Client: The target is the serine/threonine-protein kinase RsbT, with this sequence: MENYTQEYNIERNDIANAGTVASLTKRALRKRGLSRDFIKQVTIGVYEAEINVVIHSYGGKVTVNITDDFVEVTFKDVGPGIPSIEQALTKGFSTASSYAIENGFGAGMGLPNIQAVSDEMELTSSEEGTYLHIKFNVNEDCYES

The starting minibinder is: MVNFRLFMYEHLDDDMPEEEAVEKFEKNLVKFIAENYKKGRLKKLIKDEKDFKKLTDRKVKQFEEVLKIFSDD

Co-folded model of the target and the binder:
Amino acid sequence: MENYTQEYNIERNDIANAGTVASLTKRALRKRGLSRDFIKQVTIGVYEAEINVVIHSYGGKVTVNITDDFVEVTFKDVGPGIPSIEQALTKGFSTASSYAIENGFGAGMGLPNIQAVSDEMELTSSEEGTYLHIKFNVNEDCYES
Amino acid sequence: MVNFRLFMYEHLDDDMPEEEAVEKFEKNLVKFIAENYKKGRLKKLIKDEKDFKKLTDRKVKQFEEVLKIFSDD
Repeated sequence: MENYTQEYNIERNDIANAGTVASLTKRALRKRGLSRDFIKQVTIGVYEAEINVVIHSYGGKVTVNITDDFVEVTFKDVGPGIPSIEQALTKGFSTASSYAIENGFGAGMGLPNIQAVSDEMELTSSEEGTYLHIKFNVNEDCYES
Repeated sequence: MVNFRLFMYEHLDDDMPEEEAVEKFEKNLVKFIAENYKKGRLKKLIKDEKDFKKLTDRKVKQFEEVLKIFSDD
């Protein structure tokens, strides 16, 4: 099947549209005949990462690339970055503000959730922005039977 | 900290009607919050019974939004 490539812009604090990239990626995977379990796995990873751009960054871009062999998604935001990537990947670690905690975003659990569902995860961050690349391998078990 | 979103993902079931999924989630959520509170978590969010209800209602609403994103349609 032909490769699928789409690019999306995510605005800071655009909570009303949070989940749009995840939903559109899910639809693209459905059209390719991928299984509900695989689509759920990808959708979790994309949704968690999309929320991070909306809630914890100044906004950014998402690139979705789907081939017969993999799904890869790249998130590149424009700041303010993650102070310690090592700590952010530790379960229970959070730098969330009191306001974020009160609205249900009380844990930096997004990164561990993303890592748990992706086959590959590359994360770099600075004050200029965070780069997150996640990849999901496609094999015969990933298709609808 | 408490991972409410992972708890929500564990309650996604494509074979269950959405109303039934929400009812099951709410029942399990009450227990999940109580267990975490007993372990010393959520103290900033839950100071009395009104806060417990408020948190529960907010998480049920969030689960309904997650269901819409993850639906087959």

Consultant: All the structures and binding effects I describe are computed predictions, not measurements.

Client: The first variant has D to F at position 14, S to K at position 71 and D to N at position 72. Binder D14 rests against target R36, S71 makes a backbone hydrogen bond with target K26, and D72 grazes target R30 and R36. What happens?

Consultant: The combination is predicted to be strongly deleterious, with no reliable binding pose. Removing acids and adding a lysine may suit this positively charged patch poorly, though no single edit can be blamed. The starting design remains the template for further edits.

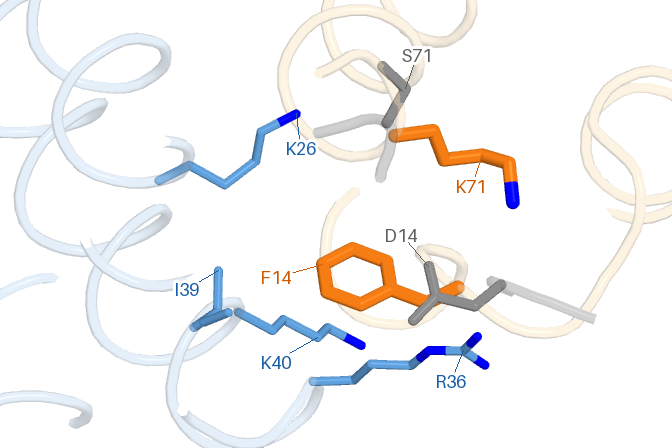
D to F at position 14 and S to K at position 71 near target K26, R36, I39 and K40, with old side chains gray, new ones orange and target residues blue. Each close-up shows one of several predicted models, with close polar atoms joined by dashes; some don't hold up in repeat predictions, and the text doesn't count them.

Client: What about V to I at position 66? This valine, in the binder's third helix, only brushes target Y47.

Consultant: That is predicted to boost binding. I66 packs against Y47, probably because its extra carbon reaches the aromatic ring while keeping valine's branched, nonpolar character. This becomes the template.

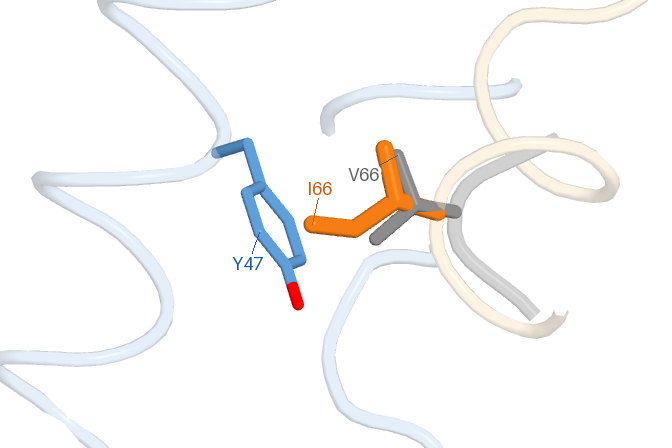
V to I at position 66, beside target Y47.

Client: Next come L to G at position 6, Q to M at position 62 and I to V at position 69. Binder L6 grazes target N113, and Q62 touches target G104 and hydrogen-bonds to its backbone. I69 lies against target G19 and Y47, with a backbone hydrogen bond to K26.

Consultant: This variant comes out far behind in the prediction and has no dependable pose. Glycine could loosen the first helix, methionine cannot replace glutamine's hydrogen bond, and valine offers less surface, but these effects are not separated here.

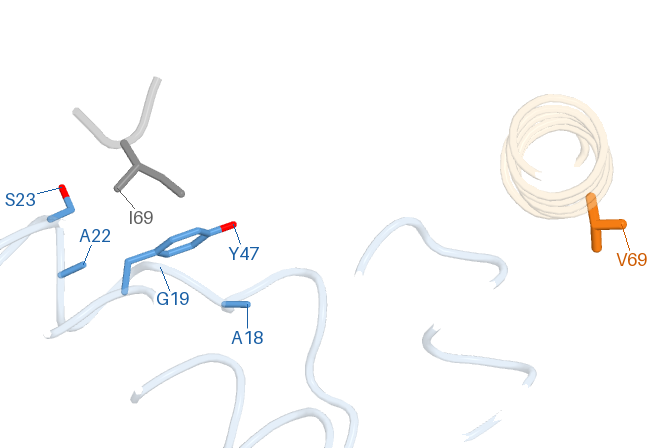
I to V at position 69, laid onto the template's pose, with target A18, G19, A22, S23 and Y47.

Client: And M to Y at position 1, R to M at position 5 and D to Y at position 14? Binder M1 touches target G92 and A107, R5 touches target I51 and forms a salt bridge with E48, and D14 meets target R36.

Consultant: Together they are predicted to be neutral, so the template stays. Y1 lies against target K91 and G92, M5 against Y47, and Y14 against R36. The salt bridge goes, as do the contacts of binder Y9 with target Y47 and binder D72 with target R30. New packing may offset those losses.

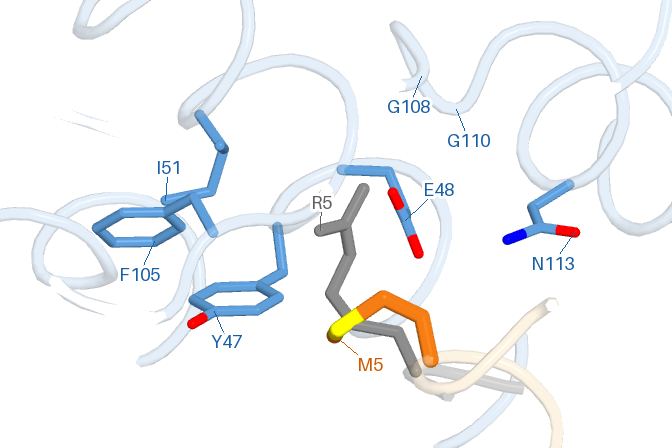
R to M at position 5, among target Y47, E48, I51, F105, G108, G110 and N113.

Client: Consider I to L at position 66, I to Y at position 69 and F to Y at position 70. All three template residues touch target Y47. I69 also meets target G19 and K26, and F70 covers target T43 and I44.

Consultant: The set is predicted to diminish binding sharply, and no credible pose emerges. Reshaping three neighbours and adding hydroxyl groups may spoil a close, largely nonpolar fit.

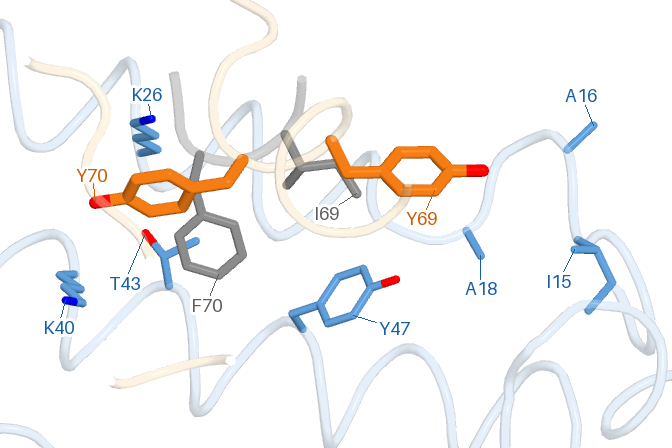
I to Y at position 69 and F to Y at position 70, with target I15, A16, A18, K26, K40, T43 and Y47.

Client: How about M to F at position 1 with Y to H at position 9? Binder M1 contacts target G92 and A107. Y9 sits against target I44, Y47 and E48, hydrogen-bonding to E48 and, through the backbone, to K40.

Consultant: The prediction puts this pair far behind, without a trustworthy pose. I suspect the histidine, which is shorter than tyrosine and may not both cover that surface and reach E48. Position 1 has also taken an aromatic residue in a neutral variant, but neither edit is tested alone.

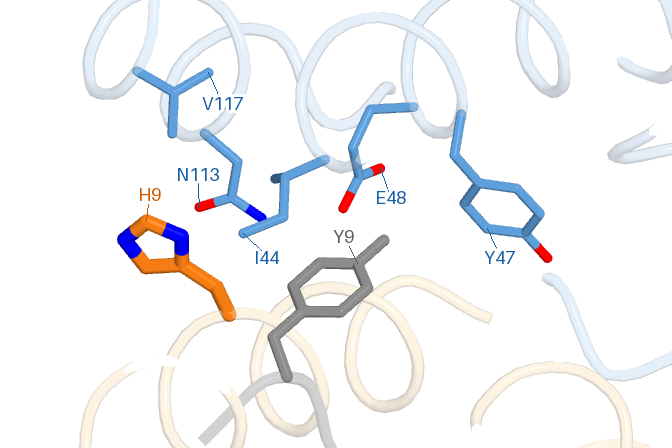
Y to H at position 9, with target I44, Y47, E48, N113 and V117.

Client: Take R to H at position 58 and F to H at position 70. Binder R58 skims target E102 and G104, while F70 packs against target T43, I44 and Y47.

Consultant: These are predicted to be highly deleterious, leaving the pose uncertain. F70 has more contact to lose, and a smaller, polar ring plausibly replaces it poorly, although position 58 may contribute.

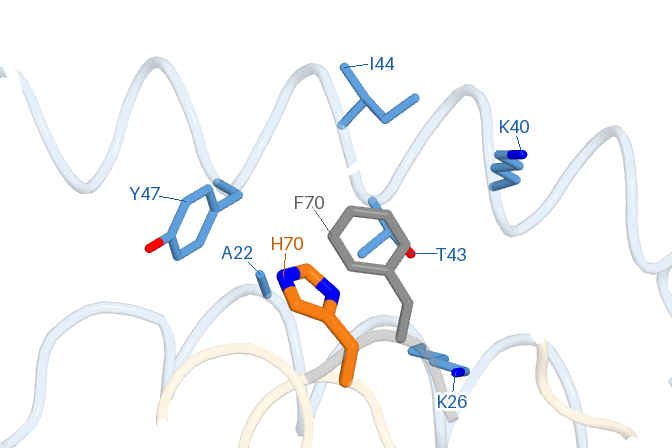
F to H at position 70, with target A22, K26, K40, T43, I44 and Y47.

Client: What does Q to M at position 62 do alone? The glutamine touches target G104 and hydrogen-bonds to its backbone.

Consultant: On this template it is predicted to diminish binding greatly, and the complex has no reliable arrangement. Methionine is similar in length but lacks the amide, so the likely cost is a polar anchor that this particular template relies on.

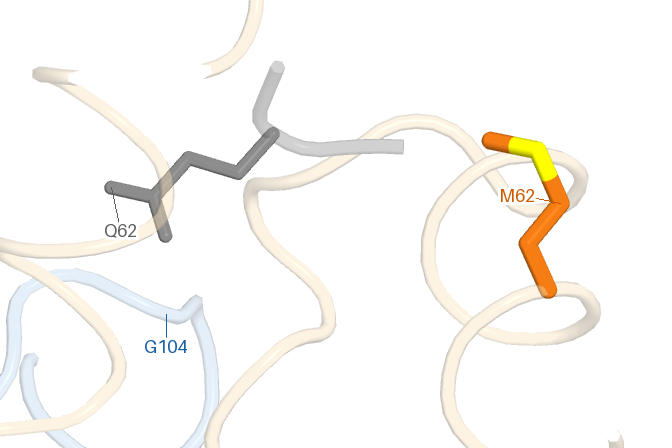
Q to M at position 62, laid onto the template's pose, beside target G104.

Client: And I to Y at position 69 alone? The isoleucine nestles against target G19 and Y47, with a backbone hydrogen bond to K26.

Consultant: It falls far behind in the prediction, with no convincing pose. A tyrosine ring is probably too bulky for a spot so close to the target's backbone at G19. This edit could by itself account for the earlier result at positions 66, 69 and 70.

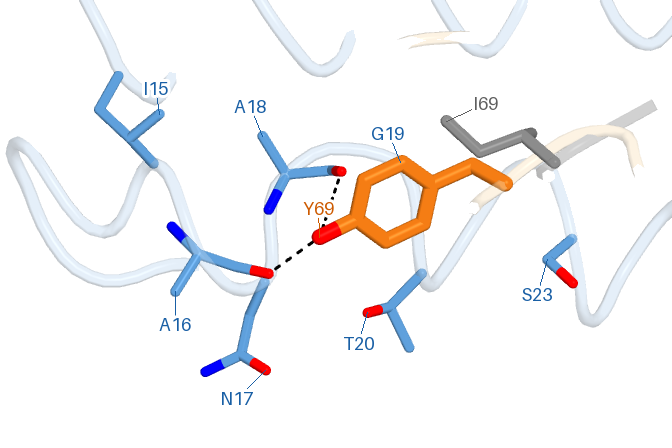
I to Y at position 69, with target I15, A16, N17, A18, G19, T20 and S23.

Client: Suppose we combine D to P at position 14 with Q to M at position 62. Binder D14 rests on target R36, and Q62 bonds to the backbone of target G104.

Consultant: The pair is predicted to be severely deleterious, and its placement is unresolved. Methionine alone does the same on this template, so we learn little about the proline.

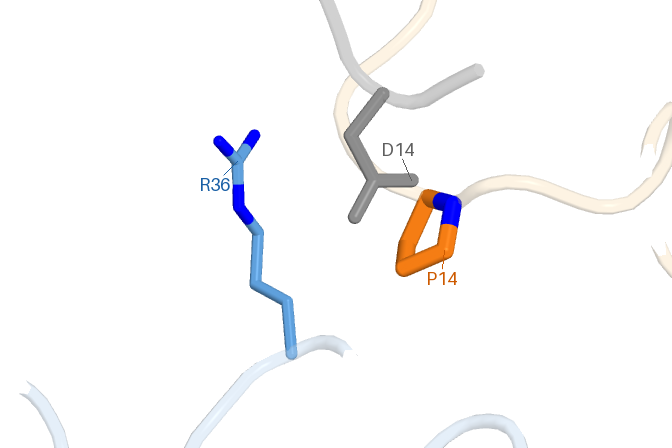
D to P at position 14, laid onto the template's pose, beside target R36.

Client: What of F to N at position 70, where the binder's ring covers target T43, I44 and Y47?

Consultant: That is predicted to diminish binding heavily, with no dependable pose to inspect. A small, polar asparagine probably leaves this patch poorly covered. The earlier variants with tyrosine or histidine here also fit a preference for a large, nonpolar ring.

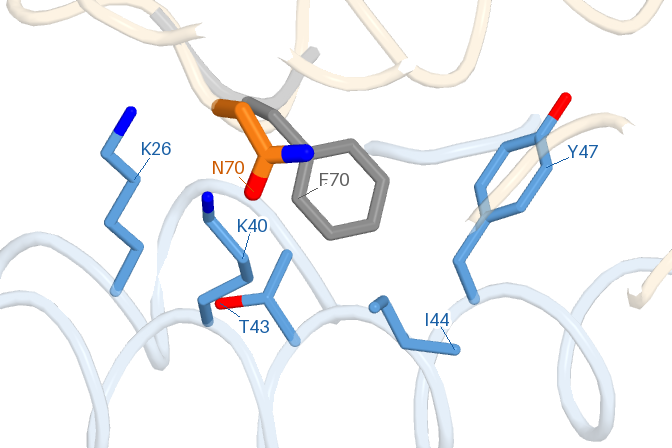
F to N at position 70, with target K26, K40, T43, I44 and Y47.

Client: Now take M to P at position 1, E to D at position 19 and E to H at position 65. Binder M1 touches target G92 and A107, and neither glutamate has a stable target contact.

Consultant: This variant comes out ahead in the prediction and becomes the template. H65 hydrogen-bonds to the backbone of target A18 and packs against Y47, while P1 and D19 make no lasting contact in this model. Histidine is the likeliest contributor, since its ring can both pack and donate a hydrogen bond, but it is not isolated.

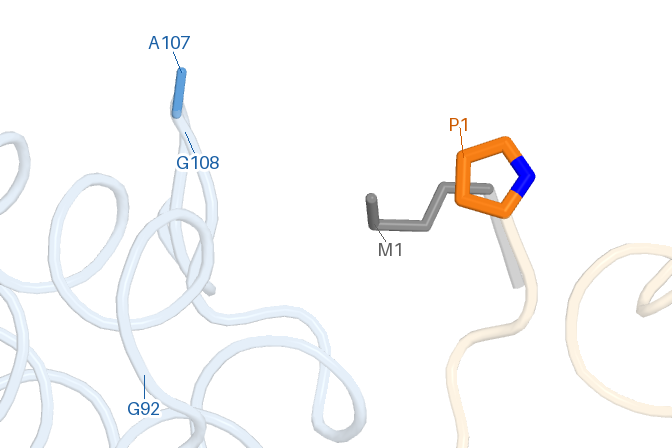
M to P at position 1, near target G92, A107 and G108.

Client: What about Q to M at position 62 with I to V at position 69? In this template, Q62 has no stable target contact. I69 touches target G19, S23 and Y47, with a backbone hydrogen bond to K26.

Consultant: The pair is predicted to be beneficial, and both edits are carried forward. M62 packs against target Y47, G104 and F105, and V69 keeps the isoleucine's contacts. Binder R58 gains packing with target I101, H65 with target A18, and D73 gains a backbone hydrogen bond to target R27. Binder R5 loses target I51.

Methionine's predicted effect may depend on its surroundings: glutamine here has no anchor left to lose, and a flexible, nonpolar chain suits the nearby aromatic rings. Valine could share the credit.

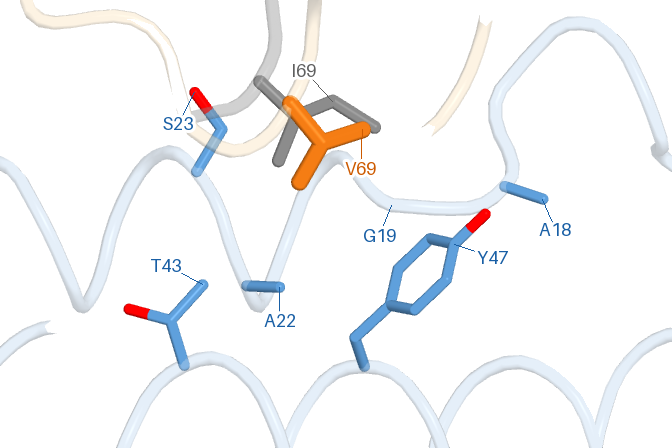
I to V at position 69, with target A18, G19, A22, S23, T43 and Y47.

Client: How does K to D at position 43 fare? This binder loop residue has no regular contact with the target.

Consultant: The charge reversal is predicted to be neutral, probably because D43 also stays clear of the target. The bond between binder D73 and target R27 drops out, with no evident link to the edit. The template is unchanged.

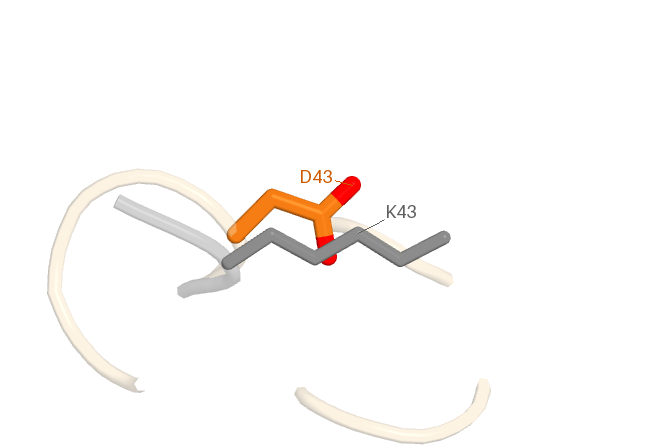
K to D at position 43, with no target residue close enough to draw.

Client: And D to S at position 48, another binder loop position without a stable target contact?

Consultant: It comes out level in the prediction and is not adopted. S48 is also away from the interface. Binder D73 again loses its bond to target R27, which suggests that bond matters little.

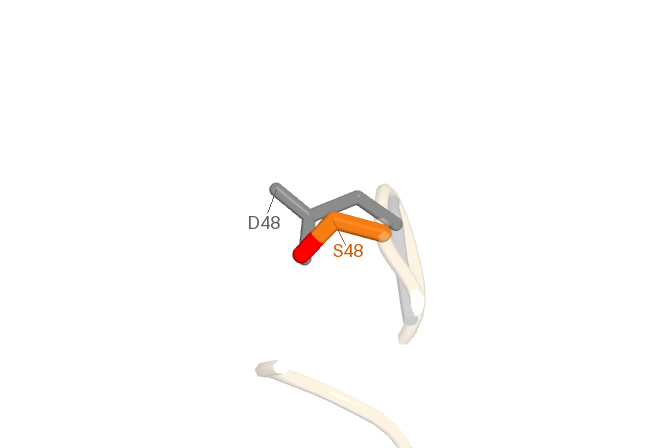
D to S at position 48, with no target residue near enough to show.

Client: Consider L to Y at position 6, F to Y at position 70 and S to Q at position 71. Binder L6 grazes target N113, F70 covers target T43, I44 and Y47, and S71 has a backbone hydrogen bond with target K26.

Consultant: These are predicted to diminish binding substantially. Y6 finds no stable contact, and Q71 only brushes K26. Y70 takes up a backbone bond to K26 and lies against K40 and T43, leaving I44 and Y47. Binder L12, D14 and V69 gain contacts, but N3, Y9 and R58 lose theirs with target N113, Y47 and I101, respectively. The hydroxyl may push the ring off its nonpolar seat, though the other edits could contribute.

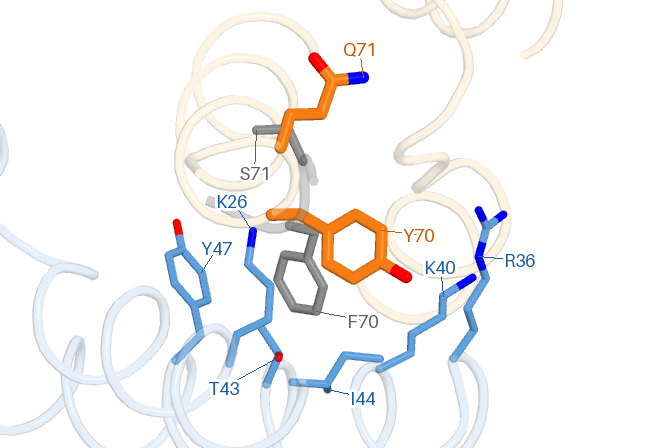
F to Y at position 70 and S to Q at position 71, with target K26, R36, K40, T43, I44 and Y47.

Client: What about L to G at position 6 with D to N at position 73? Binder L6 skims target N113, and D73 has a backbone hydrogen bond with target R27.

Consultant: The pair is predicted to be deleterious. Both contacts persist, so they do not explain it. Glycine may destabilize the first helix, or the lost negative charge may matter near R27.

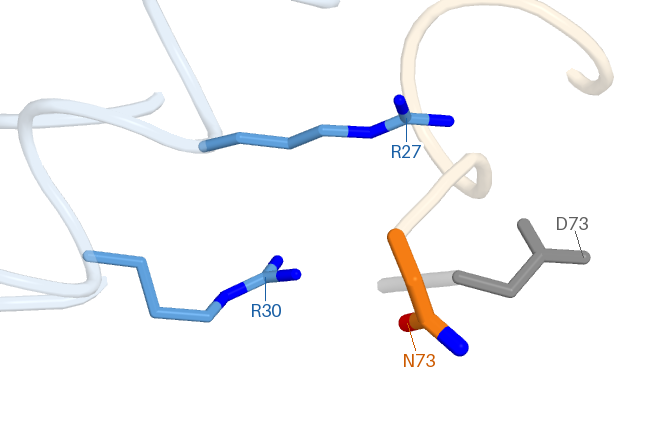
D to N at position 73, near target R27 and R30.

Client: Then there is D to P at position 14, K to I at position 53 and D to N at position 73. Binder D14 packs and forms a salt bridge with target R36, K53 has no stable contact, and D73 bonds to target R27.

Consultant: The combination is predicted to be neutral, and the template stands. P14 still touches R36 without the salt bridge, I53 stays off the target, and N73 only grazes target K26, R27 and R30. Since asparagine is tolerated here, glycine is the likelier cause of the previous decline.

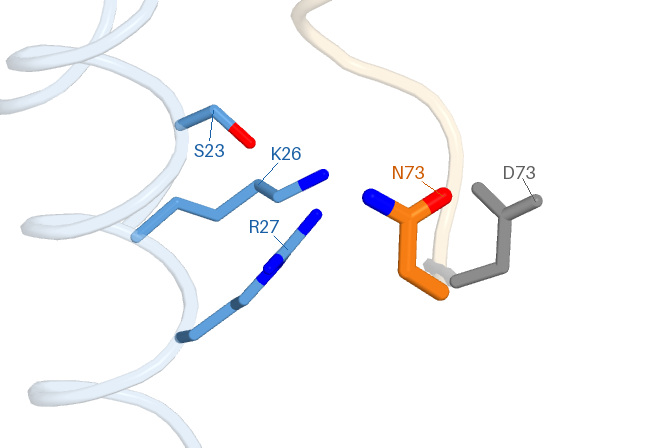
D to N at position 73, with target S23, K26 and R27.

Client: And D to P at position 14 with E to R at position 18? Binder D14 has its packing and salt bridge with target R36, while binder E18 has no stable contact.

Consultant: The prediction shows essentially no change, so neither edit is kept. P14 rests against R36, and R18 stays off the target. Binder R5 regains target I51, while D73 loses its bond to target R27. The salt bridge at position 14 again looks dispensable.

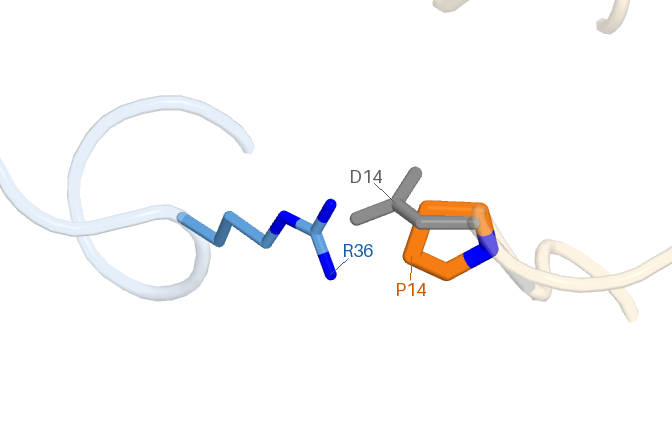
D to P at position 14, beside target R36.

Client: Which design is best overall?

Consultant: The current template, which has a confidently modelled interface and is predicted to bind far better than the start. It carries P1, D19, M62, H65, I66 and V69: PVNFRLFMYEHLDDDMPEDEAVEKFEKNLVKFIAENYKKGRLKKLIKDEKDFKKLTDRKVKMFEHILKVFSDD

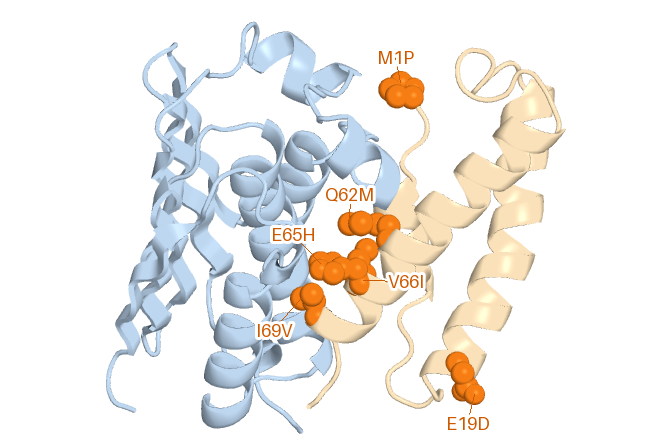
The final complex, with the target pale blue, the binder pale orange and side chains that differ from the start as orange spheres.

Client: So what does this target want from a binder?

Consultant: The predictions favor close packing around target Y47, mainly from the binder's third helix. That means isoleucine at position 66, a compact branched residue at 69, and phenylalanine at 70 to cover target T43 and I44 as well. The best design adds histidine at 65, bonding to target A18 and Y47, and methionine at 62, reaching target F105. That methionine is favored only in the later setting, alongside H65 and V69.

From the first helix, the predictions support keeping Y9 against target I44, Y47 and E48, and probably L6. Binder R5 and D15 form salt bridges with target E48 and R36, respectively, although R5 is replaced in one neutral variant. Positions 1, 14, 43 and 48 look more forgiving.

The predictions argue against tyrosine at 69, polar replacements at 70, glycine at 6, and removing Q62 while it still anchors to the target's backbone.